# Mutating a minibinder against a flavodoxin-like protein

The target is a flavodoxin-like fold domain-containing protein from Tannerella serpentiformis.

Target sequence: MKTLILLTHENYPASKANRALLESLPEGAPVVIRNLYEMYPNGRIDVAAEQSLAEQFDRIIFQYPMYWYDVPAFFKKWIDEVLAFGWAFGTREALRGKSIGLVITTGSPRETFTREQAGFTIEESALPVIATIRYVQAQYIGLVALCNGDNLDPAEVAESRAAYQRLVLGK

Starting binder sequence: MRLSPEEIAAIVDEARRKRPNAPGVHLGFENAPSGPREPVLNPRRANGEVYISLTGDDFSIQVWADTKAEALEKLRRRLEKL

Folding the sequences together gives this model.
Amino acid sequence: MKTLILLTHENYPASKANRALLESLPEGAPVVIRNLYEMYPNGRIDVAAEQSLAEQFDRIIFQYPMYWYDVPAFFKKWIDEVLAFGWAFGTREALRGKSIGLVITTGSPRETFTREQAGFTIEESALPVIATIRYVQAQYIGLVALCNGDNLDPAEVAESRAAYQRLVLGK
Amino acid sequence: MRLSPEEIAAIVDEARRKRPNAPGVHLGFENAPSGPREPVLNPRRANGEVYISLTGDDFSIQVWADTKAEALEKLRRRLEKL
């Protein structure tokens, strides 16, 4: 089973959280990491190439930092353009039956994401993406979060790495 | 940091030779990093590490090293196993 990690991070080399997660994966795992910002530095997405590539993986992980309680704008652009009528839904359902999971990193501590503080949990913030996954007939397989990215707690890192490996490798 | 045209060609040619049925190959390289303009909750510049990524249709390689020469050697070793 092959996994595509669609990473949307404008400066991945500076991301402690995303690096901690990605480096937890064993060398030689059947995983391809594709950073949209590295692939499309001018912001122009090759829709046909992205569609063709996505068809080749059994599992897709959308991995991104939370920006204003939502996805990064460039990931939203990918969703809008790539998950098009006639491929993702309508006359074709090219992602039907694929497993899709989410990995979200935050700058804020985990405690921020309660109804009393942020007004919602991290998973609630992802409901529009989860709905999109289900609408294209893919299987939503879960969400892993790693919070407080510039002041990582080693215990949270270890826990999130374990969950990340299970999500990415299909456990 | 910059890779020479010869370095780029050698890397891309080896990757395509190893994966002739997956023609898309993209090479990214940076010093890690100048950093975001805004502190993203105090981002760390760990030590000026070199980062090279090589992404194809059915593989990806990321290497980190203290120098360009070390990063290229790590990349070469990973390419051999491809």

All structures and binding outcomes described here are computed predictions, not measurements.

## P43V/T55S

The P43V/T55S design ranks about the same as the starting binder, which remains the incumbent. On the binder's second strand, T55 rests against target R34 and M39, whereas the smaller serine only grazes target I33 and M39. Binder loop position 43 makes no stable contact in either form. The pose shifts, and target M39 trades binder H26 for V40, while binder N42 and A46 also reach the target. These gains may offset the losses.

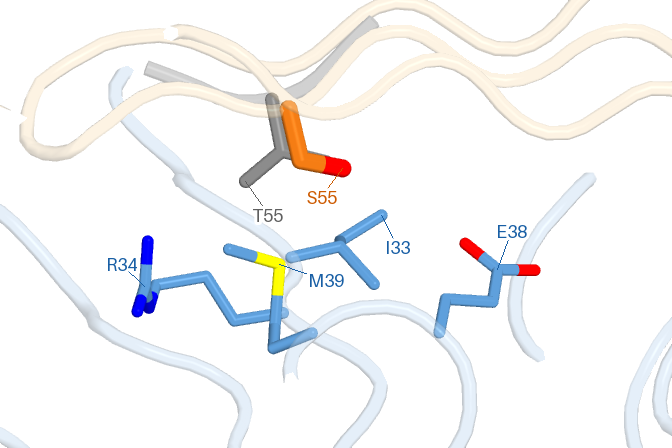
T55S beside target I33, R34, E38 and M39, with the old side chain gray, the new one orange and target residues blue. These views use one predicted model apiece and draw its polar contacts as dashes; only those that persist from model to model count as bonds in the text.

## E49D

With E49D, the design ranks worse than the incumbent. Binder E49, on the second strand, forms a salt bridge with target R19. Aspartate keeps the charge but is one methylene shorter and finds no lasting partner, which suggests that reach matters here. As the binder moves, its E30 meets target P13, but its Q62 leaves target I33 and its W64 leaves target Y12.

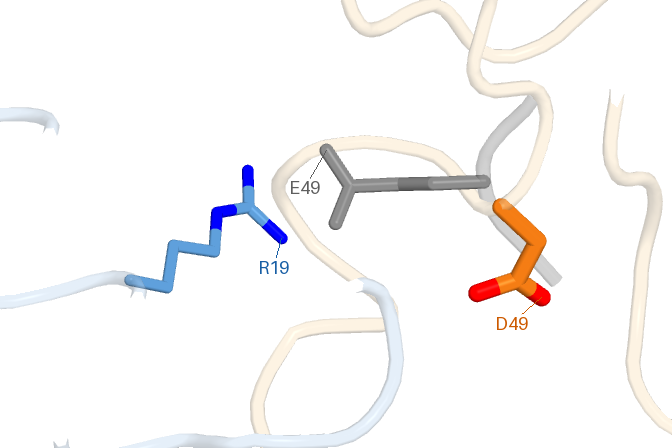
E49D beside target R19.

## E49V

E49V ranks worse, so the starting binder stays. Valine is short and uncharged and cannot pair with target R19. In the shifted pose, binder Y51 and W64 find new hydrogen bonds, but W64 loses its bond to target E23 and binder R78 loses its salt bridge to target E27. Together, the two substitutions suggest that position 49 needs both negative charge and length.

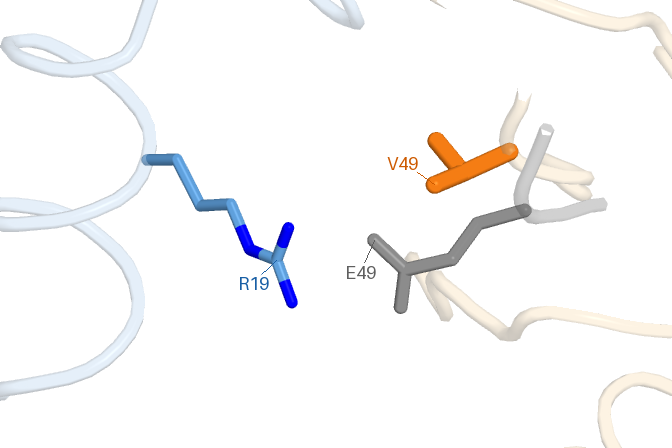
E49V with target R19.

## R45I/S60I

The R45I/S60I design ranks far worse, and no reliable pose is predicted. In the incumbent, binder loop residue R45 has no stable contact, while third-strand S60 lies against target V32 and I33 and hydrogen bonds to the I33 backbone. Isoleucine removes the hydroxyl and adds branched bulk at this close approach. That is a plausible cause, although neither mutation is tested alone.

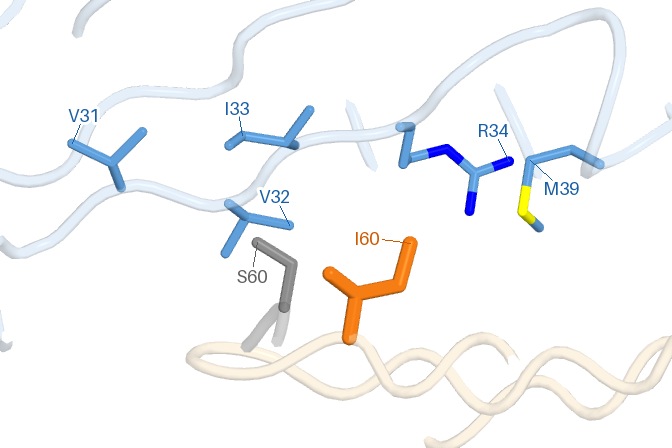
S60I among target V31, V32, I33, R34 and M39.

## V40I/P43V

V40I/P43V leaves the ranking essentially unchanged and is not carried forward. Both binder positions lie in a loop and start without stable target contacts. The larger I40 reaches target M39, while V43 stays unengaged. The pose shifts, bringing binder N42, R44 and A46 onto the target but separating binder H26 from M39. New contacts do not necessarily make a better design.

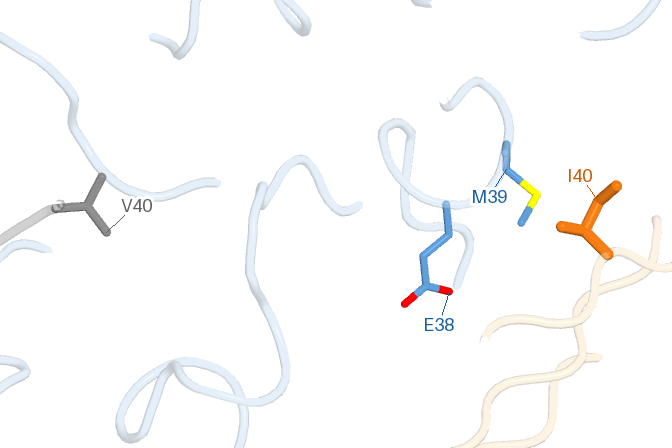
V40I near target E38 and M39, with the old binder overlaid on the new pose.

## G28V/W64F

G28V/W64F ranks better and becomes the incumbent. On the binder's first strand, valine reaches target E38 where glycine made no stable contact. On the third strand, phenylalanine keeps tryptophan's contacts with target Y12, P13 and R19, but lacks the ring NH needed for the hydrogen bond to target E23. The pose adjusts so that binder Y51 touches and hydrogen bonds to E38. A closer fit around E38 may explain the gain, but neither mutation can take sole credit.

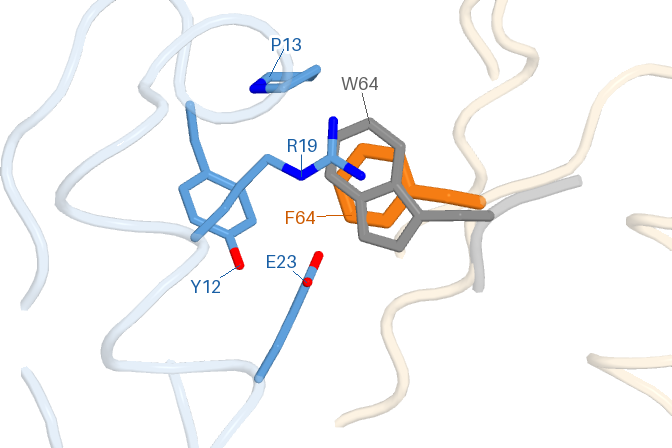
W64F beside target Y12, P13, R19 and E23.

## L41A/S53D

Against the new incumbent, L41A/S53D ranks far worse, with no dependable pose. Binder L41 is a loop residue without a stable contact, but second-strand S53 hydrogen bonds to target E38. Aspartate would replace that hydrogen bond donor with a negative charge facing another carboxylate. Repulsion is a likely explanation, though L41A may contribute.

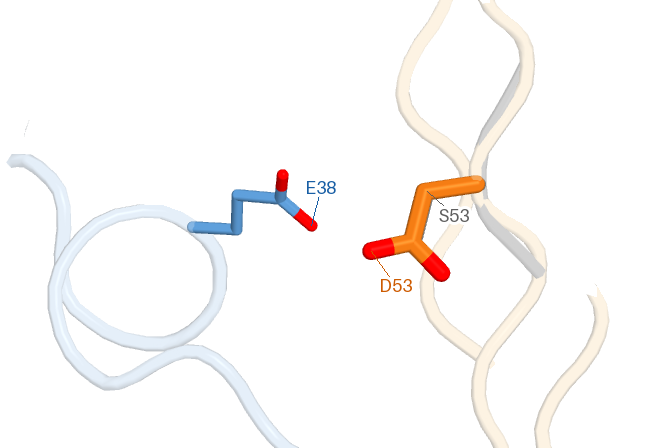
S53D with target E38.

## R45K

R45K ranks about level with the incumbent and is not kept. In this binder loop, arginine only brushes target N11, and lysine keeps the positive charge without holding any contact. Although the pose shifts, that glancing interaction appears to matter little.

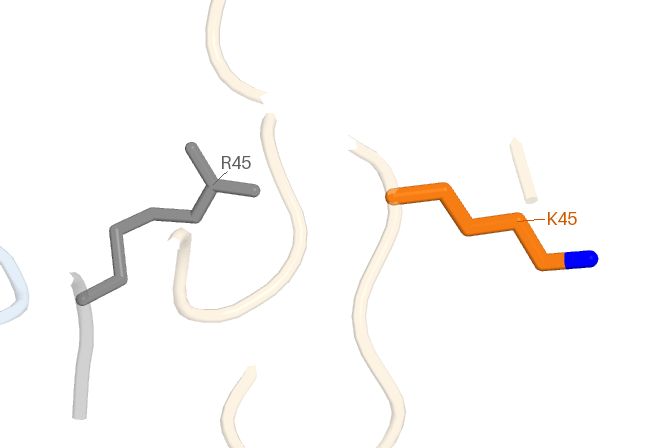
R45K with the old binder overlaid on the new pose and no target residue close enough to draw.

## P43L/F64N

The P43L/F64N design ranks worse. The ring of binder F64 covers target Y12, P13 and R19, whereas the small, polar asparagine only skims P13, R19 and E23. Binder position 43 loses its faint contact with target N11. The pose shifts, engaging binder loop residues V40, N42 and R44 while pulling H26 off target M39 and V28 off target E38. Loss of the aromatic surface is a plausible cause, but it is not separated from P43L.

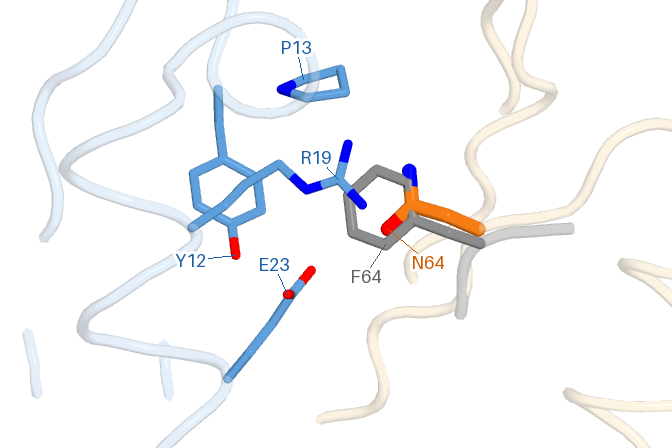
F64N beside target Y12, P13, R19 and E23.

## R78E

Reversing a charge with R78E makes the design rank worse. R78, on the binder's second helix, lies against target E27 and forms a salt bridge with it. Glutamate instead puts a negative charge close to E27. Since this is the only mutation, the change from attraction to repulsion probably explains the result.

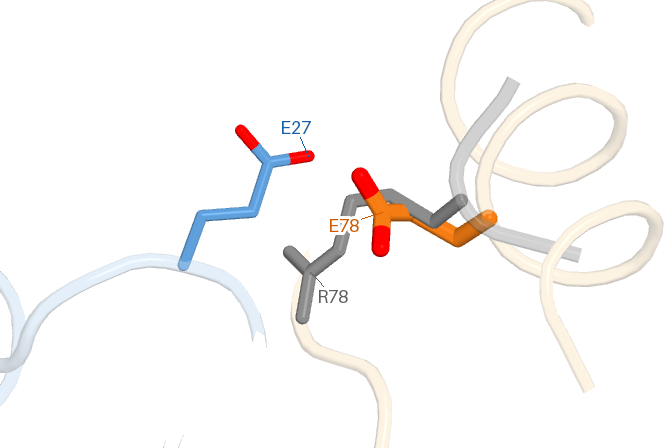
R78E with target E27.

## S60K/F64M

S60K/F64M ranks far worse, and the binder cannot be placed with confidence. Both mutations affect its third strand. Lysine puts a long, charged chain where serine fits against target V32 and I33, and methionine replaces the flat ring against target Y12, P13 and R19 with a flexible chain. Either could be harmful, although the result resembles that of R45I/S60I, which also enlarges position 60.

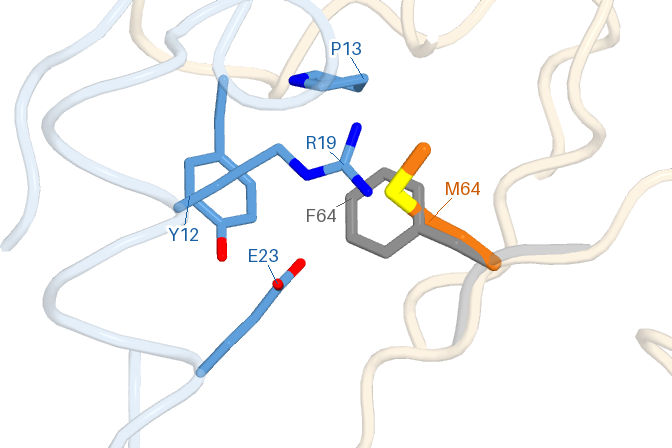
F64M near target Y12, P13, R19 and E23, with the variant overlaid on the earlier design's pose.

## Y51K

With Y51K, the design ranks far worse and yields no trustworthy pose. On the binder's second strand, Y51 contacts target Y12, P13 and E38 and hydrogen bonds to E38. Lysine could in principle pair with that glutamate, but it cannot reproduce the broad ring. The site appears to need tyrosine's shape more than a complementary charge.

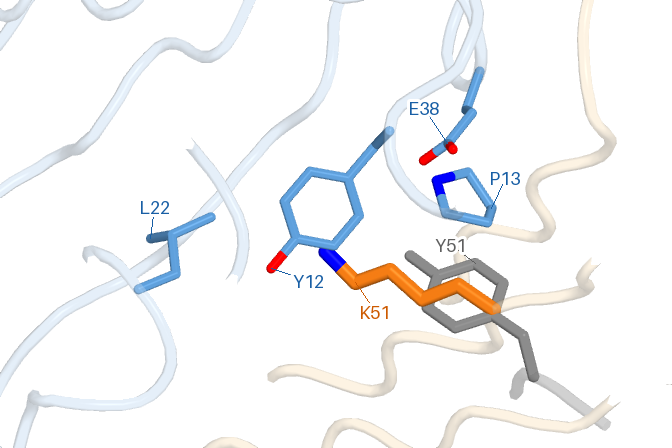
Y51K among target Y12, P13, L22 and E38.

## R44E

R44E ranks better and joins G28V/W64F in the incumbent. The backbone of binder loop residue R44 hydrogen bonds to target N11, whereas E44 has no persistent target contact, so the contacts do not explain the gain. A negative charge may suit nearby target K16 better, but no salt bridge is predicted.

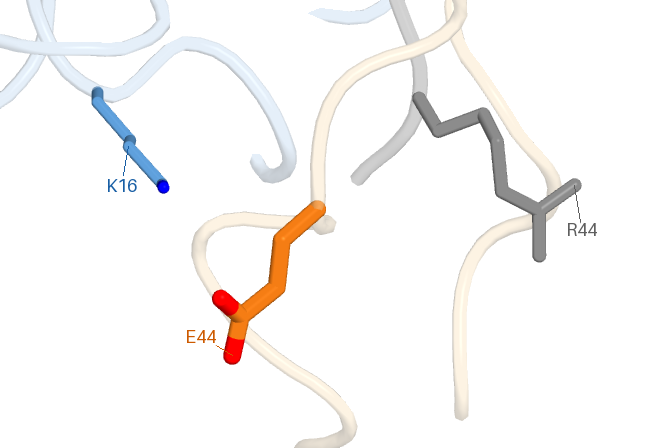
R44E near target K16, with the old binder overlaid on the new pose.

## P36F/S53Q

The P36F/S53Q design ranks far worse than the updated incumbent. Binder loop position 36 has no stable contact before or after. At binder position 53, the longer glutamine bonds to the backbone of target I33 instead of to E38. In the shifted pose, binder S60 and Q62 gain hydrogen bonds to target V31 and Y12, respectively, while binder H26 and Y51 lose their packing against E38 and H26 loses its bond there. Disruption around E38 may be responsible, though an effect of P36F cannot be excluded.

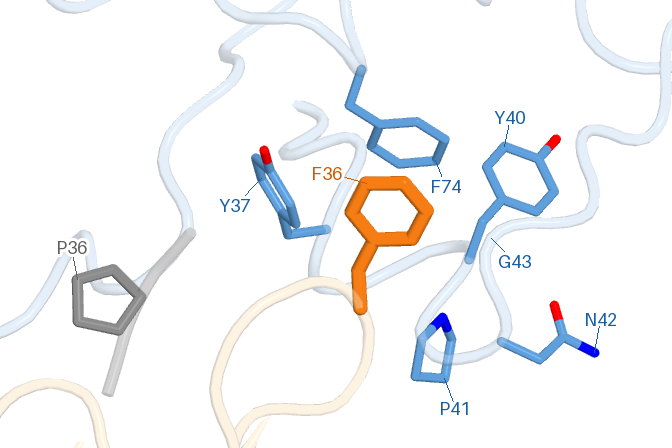
P36F with target Y37, Y40, P41, N42, G43 and F74, the old binder overlaid on the new pose.

## A32V

A32V ranks better and is carried forward. On the binder's first strand, alanine makes no stable contact, but valine's extra methyl groups reach target P13. This probably extends the nonpolar patch that binder Y51 and F64 already form around the proline ring.

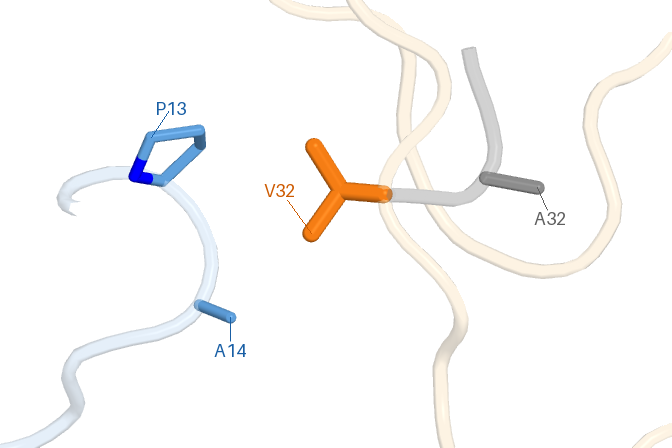
A32V beside target P13 and A14.

## K18L/H26V

K18L/H26V ranks about the same, and the incumbent stays. Position 18, on the binder's first helix, has no stable target contact with either side chain. On the first strand, valine retains H26's contact with target M39 but gives up its contact with target E38, including the hydrogen bond to that backbone. The bond therefore seems dispensable, unless K18L compensates.

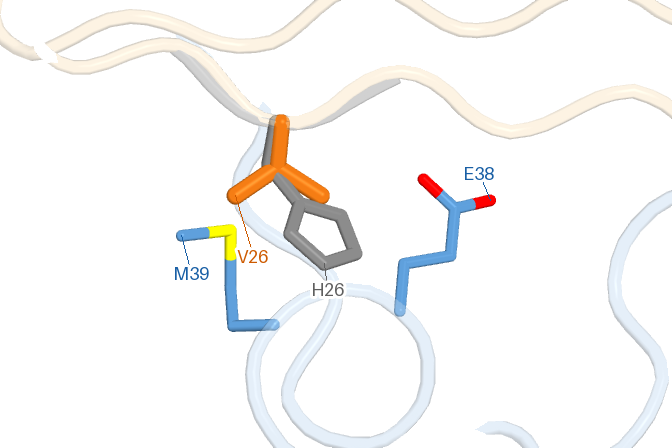
H26V beside target E38 and M39.

## G28V/A32V/R44E/W64F

The best design overall carries G28V/A32V/R44E/W64F. It ranks far better than the starting binder, and its interface is predicted with confidence.

Final binder sequence: MRLSPEEIAAIVDEARRKRPNAPGVHLVFENVPSGPREPVLNPERANGEVYISLTGDDFSIQVFADTKAEALEKLRRRLEKL

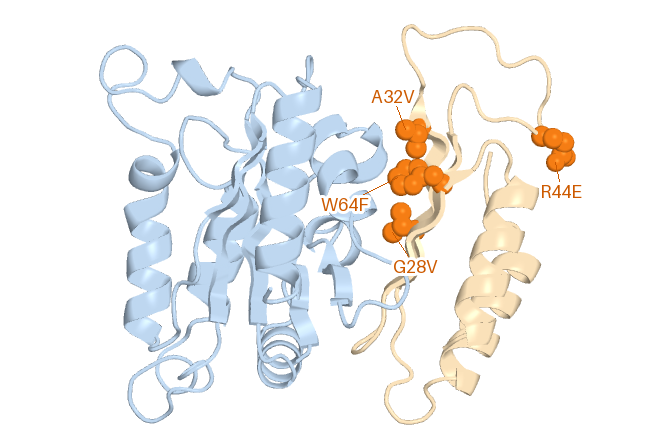
The final complex, with the target pale blue, the binder pale orange and side chains that differ from the start as orange spheres.

## What this target wants from a binder

The predictions favor a binder whose strands cover target Y12 and P13 with aromatic rings, here Y51 and F64, supported by valine at binder position 32. Around target E38, they favor the hydroxyl groups of binder Y51 and S53, with valine at 28 alongside. Against target V32 and I33, a small hydrogen-bonding residue such as binder S60 appears preferred.

Charge pairs complete the interface. The predictions favor glutamate at binder position 49 to reach target R19, and arginine at 78 beside target E27, although the final model shows that pair touching without a salt bridge. Glutamate is also favored at binder position 44, for less certain reasons.

The changes to avoid are shortening or neutralizing binder E49, placing an acid at 78 and replacing Y51 with lysine. Evidence from paired mutations also argues against a nonaromatic residue at 64, a bulky one at 60, and an acidic or longer one at 53.